# Tuning a minibinder against a YhbY family protein

The starting design is a helical minibinder of 73 residues that lies against its target mainly through helix 1, with further contacts from helix 3, helix 4 and the loop between them. The target is a putative RNA-binding protein of the YhbY family from Bombilactobacillus, possibly a single domain of it.

Target sequence: MLNKQQQRFLKKRAQKLPASLQIGKNGLAVTNLEQLQQQLNNQELVKVSVLQNAIVSPIDVITAVQNFDRRILKIQAIGRVIVFYKRAPQKAKRNLSLEVDQIR

Starting design: DNAELIALVAILARMIRRERNGEEPDEDDDRDIALLRRYRGSPAARRFLEREERKASRRTRRIIRAVLRIISQ

Here is the predicted structure of the unmutated complex.
């Protein structure tokens, strides 16, 4: 579990992060969940944009992500933008999570 | 139906997680199976699942095929 300081750190880091996954008019798909997991396994923090023309809500996306992989944490949801965090399973990919672990 | 497709993704996500993790079934599994049976004959659900099947990883594709069999009769 992340404490308040760790969450604040990740929210601040996410401000400069571009959305690397968009959910559009074709809706949410299992392949989107797989893509998100792959990105999180490599970079540990991913910003998702749920486009205005999407047939799903941000809450639908968050629910599906949590059903898909319980290790994925929602850091922030502002409007139609969601930030997810996951410690990479491969030790060599753990850069951000090592920084997070140093925060008390 | 938009609600139908959202429910399908949630069902698939839970099934994929359980297979990947070896998790025990919960009460949502019974609801999911019953809901899938009610989607029998839905052209929208079939087209969506077929599109997803073509793009999915091998493990996920097996699960999508199983769901397709349920809704295709």
């Amino acid at each position: 579990m992340l404490n308040k300081q760790q969450q604040r750190f990740l929210k601040k880091r996410a401000q400069k992060l571009p959305a690397s996954l968009q959910i559009g008019k074709n809706g949410l798909a299992v392949t989107n969940l797989e893509q998100l997991q792959q990105q999180l396994n490599n970079q540990e923090l991913v910003k998702v944009s749920v486009l205005q023309n999407a047939i799903v809500s941000p809450i639908d996306v968050i629910t599906a992500v949590q059903n898909f992989d319980r290790r994925i944490l929602k850091i922030q949801a502002i409007g139609r933008v969601i930030v997810f965090y996951k410690r990479a399973p491969q030790k060599a990919k753990r850069n951000l999570s090592l920084e997070v672990d140093q925060i008390r | 139906d938009n609600a139908e497709l959202i429910a399908l993704v949630a069902i698939l996500a839970r099934m994929i997680r359980r297979e990947r993790n070896g998790e025990e079934p919960d009460e949502d599994d019974d609801r999911d199976i019953a809901l899938l049976r009610r989607y029998r004959g839905s052209p929208a659900a079939r087209r969506f699942l077929e599109r997803e099947e073509r793009k999915a990883s091998r493990r996920t594709r097996r699960i999508i095929r199983a769901v397709l069999r349920i809704i295709s009769q």

Along binder helix 1, N2 and I6 meet the target around I55 and D60, while V9, L12 and I16 cover the target's L28 and V30. The binder's A13, R14, R17 and R20 gather around the target's N67 and F68, and binder E52 hydrogen bonds to the target backbone at V30 and T31.

All structures and binding changes here are computed predictions, not observations. Each variant is built from the incumbent, the best design so far, and compared with it. Changes always refer to binder residues.

## 1. S57A

S57, in the loop between binder helices 3 and 4, hydrogen bonds to the target's E34. Assuming the binder acquires S57A, the complex is predicted to be about as stable as before. Alanine lacks the hydroxyl and only grazes E34, which suggests that this bond contributes little. The starting design remains the incumbent.

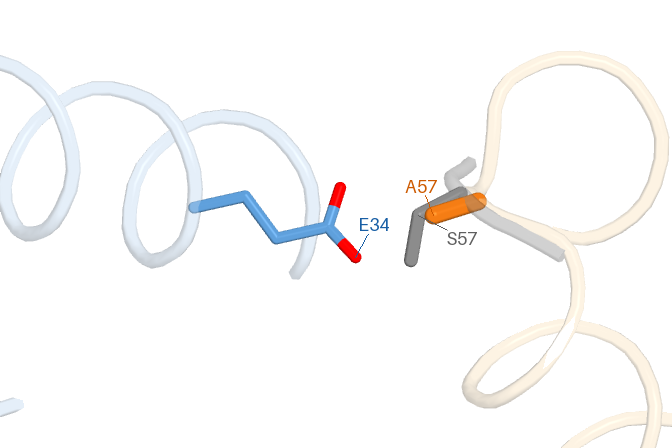
S57A beside target E34, with the old side chain in gray, the new one in orange and the target in blue. Here and below, any dashes link polar atoms that lie close in one sampled model; the discussion ignores those that don't recur across predictions.

## 2. V9E, R14L, E52D

Binder V9 packs on target L28, R14 rests on target N67, and E52 bonds to the target backbone at V30 and T31. The predicted verdict on V9E, R14L and E52D is greatly reduced binding, and the incumbent stands.

No reliable placement emerges. A carboxylate is a poor partner for leucine, and the shorter aspartate may not reach the backbone, but the effects cannot be separated.

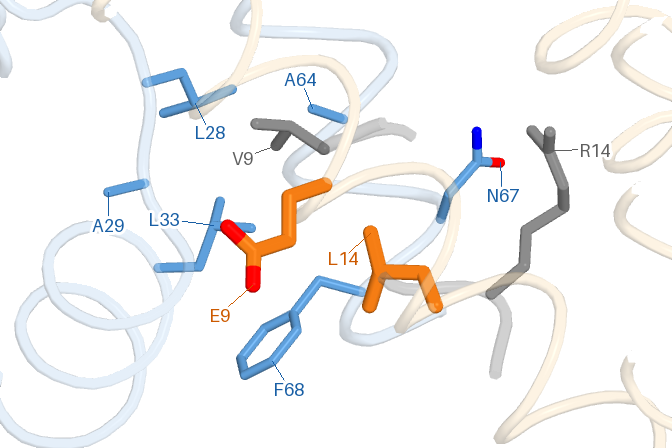
R14L and V9E with target L28, A29, L33, A64, N67 and F68.

## 3. A13E

A13, in binder helix 1, lies against the target's N67 and F68. The modelled affinity conferred by A13E falls far below the incumbent's, so the alanine stays.

This change alone leaves the binding position uncertain. Glutamate probably needs more room than the site offers, and its charge would be shielded from water beside an aromatic ring.

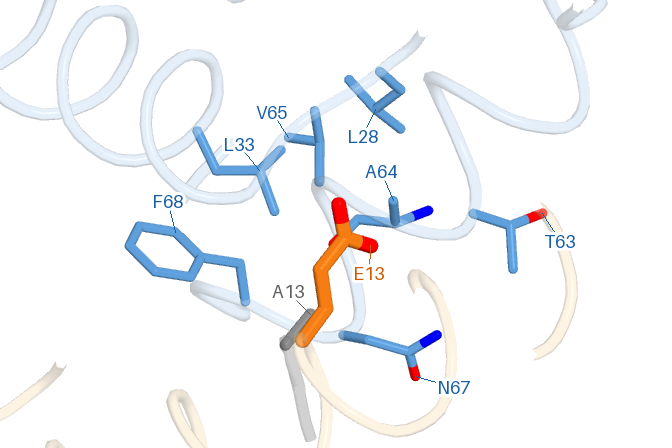
A13E laid onto the earlier pose, among target residues including L33, A64, N67 and F68.

## 4. V9N, A13P, R17D

Binder V9 touches target L28, and A13 touches target N67 and F68. R17 bonds to the target backbone at N67 and lies against N67, F68 and the like-charged R70. With V9N, A13P and R17D, the complex is expected to be much less stable, and none is kept.

The variant has no well-defined pose. Proline cannot donate a backbone hydrogen bond and may distort helix 1, while asparagine gives up a nonpolar contact. Any benefit from placing an acid near target R70 is hidden.

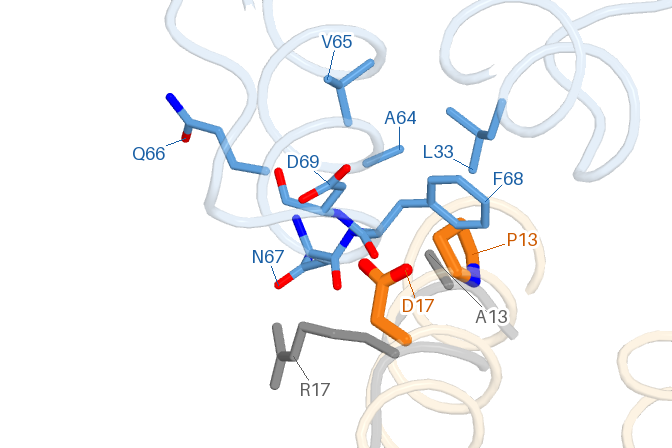
R17D and A13P laid onto the earlier pose, near target residues including A64, N67, F68 and D69.

## 5. I6D, R20Q, K55R

Binder I6 packs on target V56 and D60, R20 bonds to the backbone of target F68, and K55 in helix 3 touches target T31. For I6D, R20Q and K55R, the computed verdict is reduced binding, leaving the incumbent in place.

The new contacts cannot be read with confidence. Aspartate at position 6 might be repelled by target D60, and glutamine may fall short of the backbone that arginine reaches.

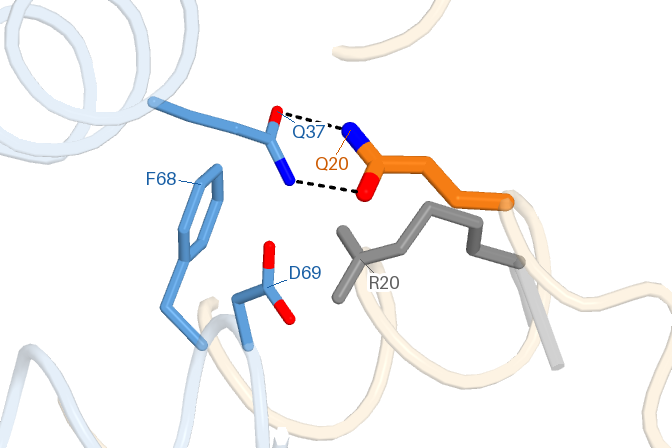
R20Q with target Q37, F68 and D69.

## 6. N2D

N2, at the start of binder helix 1, packs on target I55 and hydrogen bonds to its backbone. The predicted affinity with N2D exceeds the incumbent's, and this variant takes over.

D2 still touches I55 but loses the hydrogen bond, so the contacts do not explain the gain.

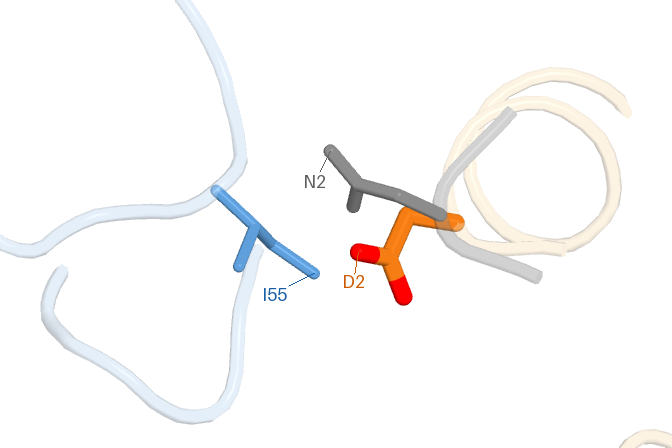
N2D next to target I55.

## 7. R14Y, R17W, E52Q

Binder R14 and R17 both lean on target N67, with R17 also reaching target F68 and R70. Binder E52 holds the target backbone at V30 and T31. Should the binder acquire R14Y, R17W and E52Q, the modelled complex will be far less stable. The N2D design remains the incumbent.

No trustworthy arrangement is found. Rigid rings may fit around N67 less easily than flexible arginines, though removing the charge at position 52 could also matter.

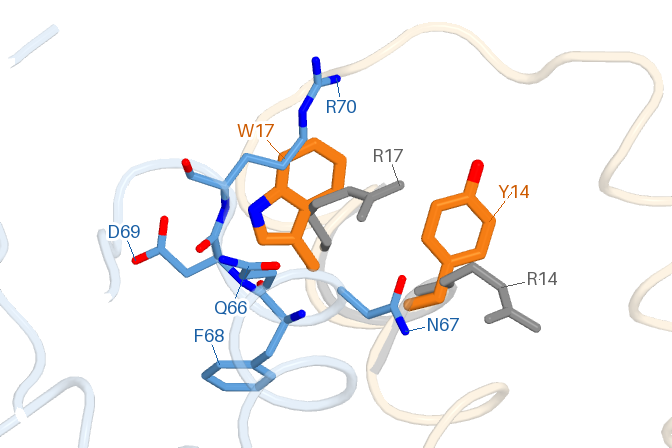
R17W and R14Y laid onto the earlier pose, beside target Q66 through R70.

## 8. I6F, E52A, A56M

Binder I6 rests on target V56 and D60, and E52 bonds to the target backbone at V30 and T31. The binder's loop residue A56 only skims target T31 and E34. The verdict on I6F, E52A and A56M is a steep drop in predicted binding, and all are discarded.

Where the variant sits is unclear. Alanine cannot make the side-chain hydrogen bonds of E52, and the two larger residues may crowd the interface.

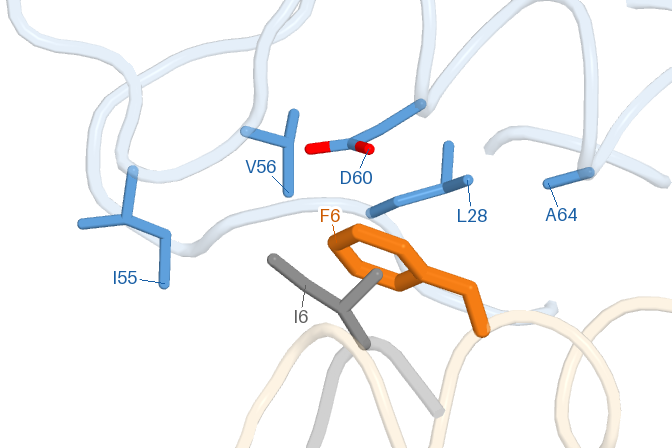
I6F with target L28, I55, V56, D60 and A64.

## 9. I6A, R17Q, E53L

Binder I6 contacts target V56 and D60, while R17 bonds to the backbone of target N67 and lies against F68 and R70. E53, in binder helix 3, has no lasting target contact. The affinity computed for I6A, R17Q and E53L surpasses the incumbent's, and all three carry forward.

The binder shifts on the target. A6 touches D60, Q17 hydrogen bonds to target Q37 and packs on F68, and L53 stays out of contact. Binder V9 gains target A29 and V30, and binder A10 gains target A64. In exchange, A13 leaves N67, I16 leaves F68, and R20 loses its bond to the F68 backbone.

A smaller residue at 6 and the removal of a positive charge near R70 may let helix 1 settle differently, although no change is tested alone.

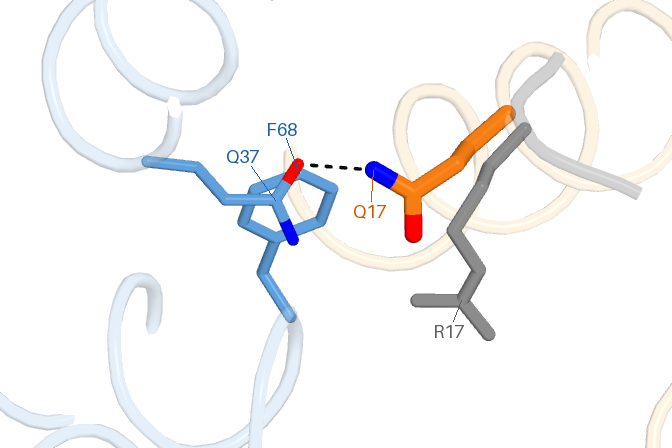
R17Q with target Q37 and F68, the old binder laid onto the new pose.

## 10. D2R, R18A, P25G, F48A

Binder D2 now only brushes target I55 and D60, and F48 in helix 3 is just within reach of target L28 and V30. Neither R18 in helix 1 nor the loop residue P25 makes steady contact. With D2R, R18A, P25G and F48A, the complex is predicted to be more stable, making this the new incumbent.

R2 packs on I55, while the other new residues stay off the target. Binder E52 regains target A29 and the V30 backbone, but A6 loses D60 and A10 loses N67. Arginine's reach may help, as may trimming F48, but the credit belongs to the set.

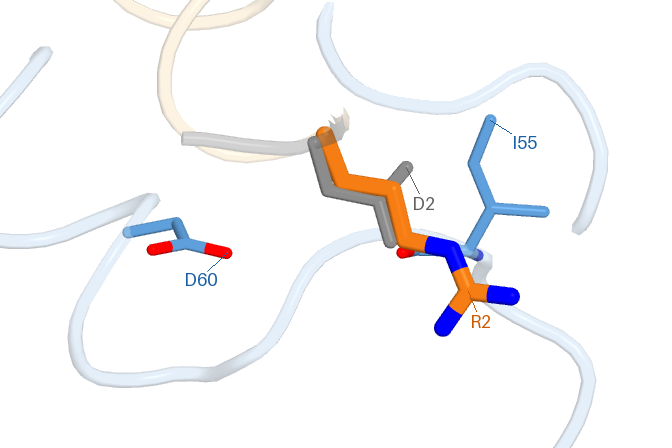
D2R with target I55 and D60.

## 11. L12T, A13M, R20K

Binder L12 covers target V30, and A13 now nestles among target V30, L33 and F68. Binder R20 forms a salt bridge with target E34. The modelled verdict on L12T, A13M and R20K is sharply reduced binding, so the incumbent holds.

No pose is dependable. Methionine is nonpolar but may overfill the space at 13, in keeping with A13E. Threonine also offers V30 less nonpolar surface, and lysine may pair differently with E34.

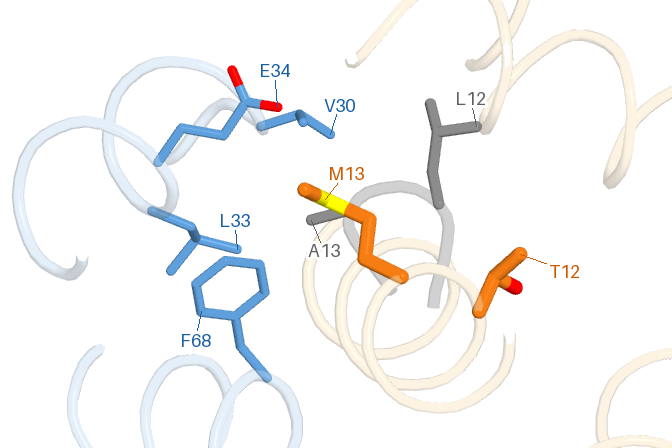
A13M and L12T with target V30, L33, E34 and F68.

## 12. R2W, R14N, Q17A

Binder R2 lies on target I55. R14 bonds to the backbone of target N67 and packs on N67 and F68, while Q17 links to target Q37 and touches F68. The expected affinity with R2W, R14N and Q17A trails the incumbent's by a wide margin, and the set is dropped.

The docking is uncertain. Shortening both 14 and 17 plausibly removes hydrogen bonds and uncovers F68; the tryptophan's role is unknown.

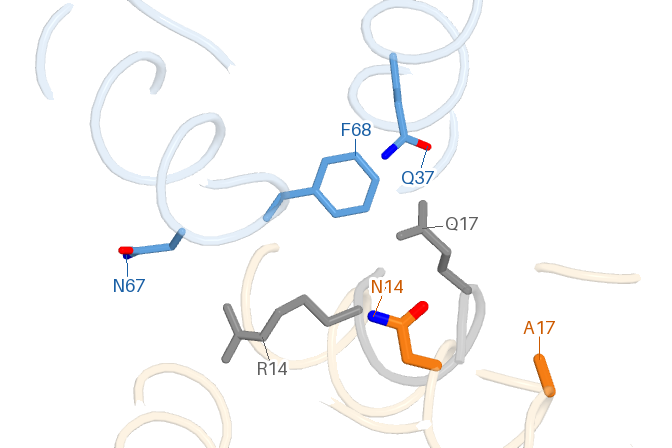
R14N and Q17A laid onto the earlier pose, with target Q37, N67 and F68.

## 13. V9F, A10M, R20K

Binder V9 fits against target L28, A29 and V30, A10 faces target A64, and R20 pairs with target E34. Assuming V9F, A10M and R20K, the computed complex is much less stable, and the incumbent is unchanged.

The binder finds no convincing position. Extra bulk at 9 and 10 may prop helix 1 away from the target. R20K again comes with other changes, so its own cost is unresolved.

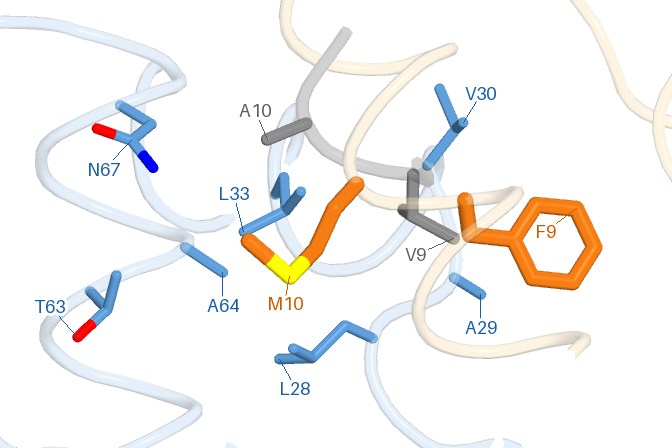
A10M and V9F among target residues including L28, A29, V30, A64 and N67.

## 14. R14Q

Binder R14 hydrogen bonds to the backbone of target N67 and lies across N67 and F68. The verdict on R14Q is a large loss of predicted binding, so arginine is retained.

Q14 makes only glancing contact with either residue, and the hydrogen bond is gone. As the sole change, it shows how much the prediction depends on this position. Glutamine can donate hydrogen bonds but probably lacks the reach needed here.

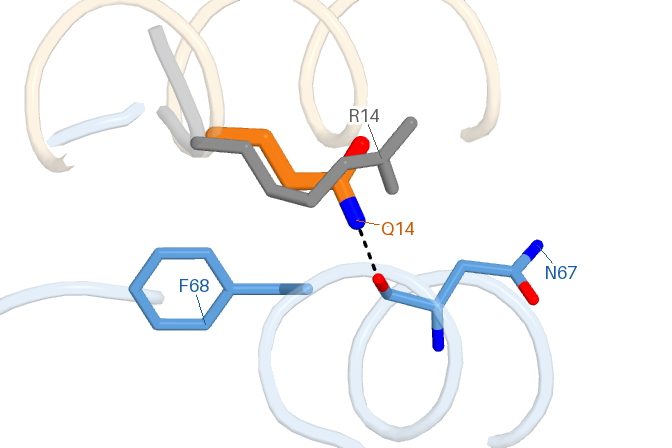
R14Q with target N67 and F68.

## 15. A6R, A10W, A13V, Q17W

Binder A6 grazes target L28, D60 and A64, and A10 packs on A64. A13 sits among target V30, L33 and F68, and Q17 contacts target Q37 and F68. The predicted affinity conferred by A6R, A10W, A13V and Q17W is far short of the incumbent's, and none carries forward.

The complex is poorly defined. Every change adds bulk to the same face of helix 1, which probably prevents close approach, whatever arginine might gain from D60.

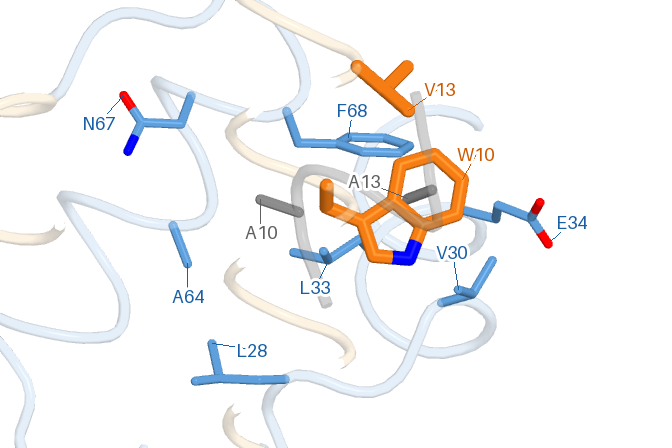
A10W and A13V among target residues including V30, L33, A64, N67 and F68.

## 16. A7I, D26S, K55A

A7 in binder helix 1 and D26 in a binder loop make no steady target contact, and binder K55 scarcely reaches target A29. Once the binder acquires A7I, D26S and K55A, the complex is expected to be more stable. This variant becomes the incumbent.

I7 packs on target T63 and N67, and binder A10 adds contacts with N67 and F68. S26 and A55 remain clear of the target. Isoleucine seems the likeliest contributor, extending the interface along its edge, but no variant isolates it.

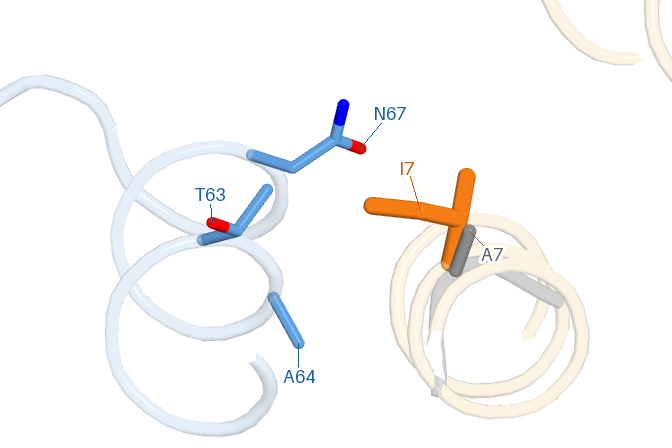
A7I with target T63, A64 and N67.

## 17. A6F, A10N, Q17M

Binder A6 lightly touches target L28, D60 and A64, while A10 is tucked against A64, N67 and F68. Q17 bonds to target Q37 and packs on F68. For A6F, A10N and Q17M, the computed verdict is greatly weakened binding, and the incumbent stays.

No clear binding mode results. Positions 6 and 10 may again be too cramped for larger residues, and methionine cannot replace glutamine's hydrogen bond.

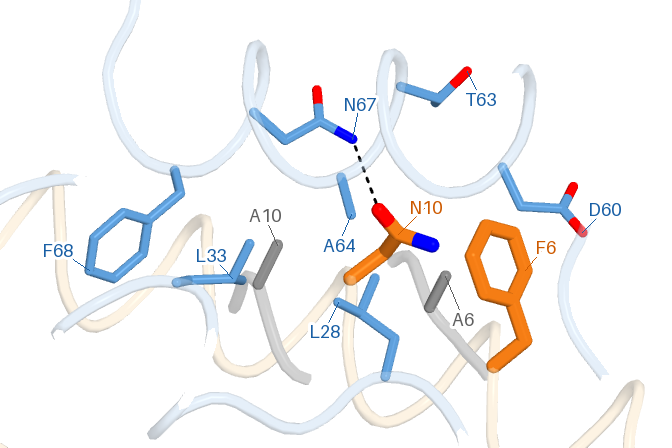
A10N and A6F among target residues including L28, D60, A64, N67 and F68.

## 18. A3G, R14K, R51L

Binder A3 skims target D60, and R51 in helix 3 skims target N26. R14 bonds to both the backbone and the side chain of target N67 and packs on F68. The modelled affinity with A3G, R14K and R51L trails the incumbent's, so the changes are not adopted.

K14 keeps the backbone bond but loses the side-chain bond and the F68 packing. G3 still skims D60, and L51 is out of contact. Binder A6 gains D60 and binder D28 pairs with target R70, while V9 loses target L28 and E52 loses target A29. Lysine may only partly substitute for arginine's broad, flat head, and glycine could also loosen the helix.

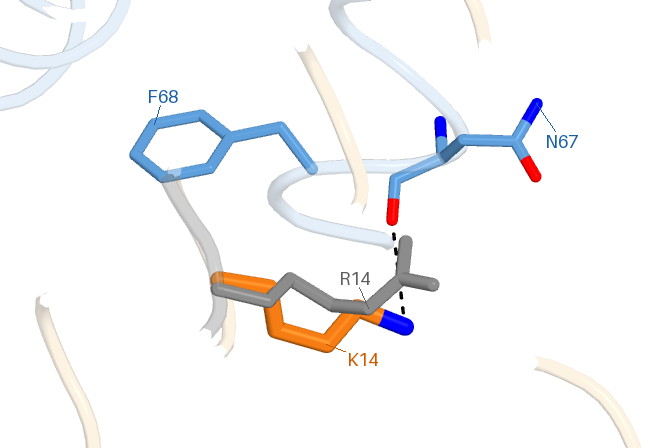
R14K with target N67 and F68.

## The resulting design

Variant 16 is the best overall, with a confidently modelled interface and much stronger predicted binding than the start. It carries N2R (by way of N2D), I6A, A7I, R17Q, R18A, P25G, D26S, F48A, E53L and K55A.

Final design: DRAELAILVAILARMIQAERNGEEGSEDDDRDIALLRRYRGSPAARRALERELRAASRRTRRIIRAVLRIISQ

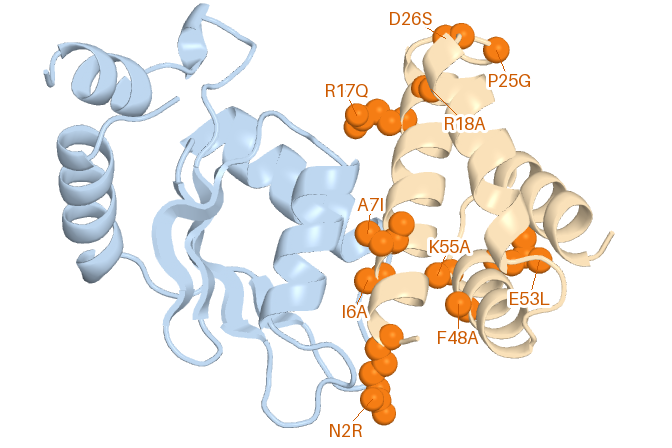
The whole final complex, with the target in pale blue, the binder in pale orange and side chains that differ from the start as orange spheres.

## What this target wants

The predictions favor a helix lying close against the target's L28, V30, L33, A64 and F68. Alanine at binder positions 6, 10 and 13 appears to permit that approach. Around them, V9, L12 and I16 cover target V30, and I7 extends the packing to target T63 and N67.

Longer polar side chains secure the margins. The best-supported is binder R14, which bonds to target N67 and packs on F68. In the favored design, Q17 bonds to target Q37, R20 pairs with target E34, and R2 and E52 hold the target backbone at I55 and V30. The bond from binder S57 to E34 looks dispensable in the starting pose.

The predictions argue most directly against glutamate at 13 and glutamine at 14, each tested alone. Evidence from combined changes also cautions against enlarging 6, 9, 10 or 13, making 9 polar, placing tryptophan at 17, or replacing E52.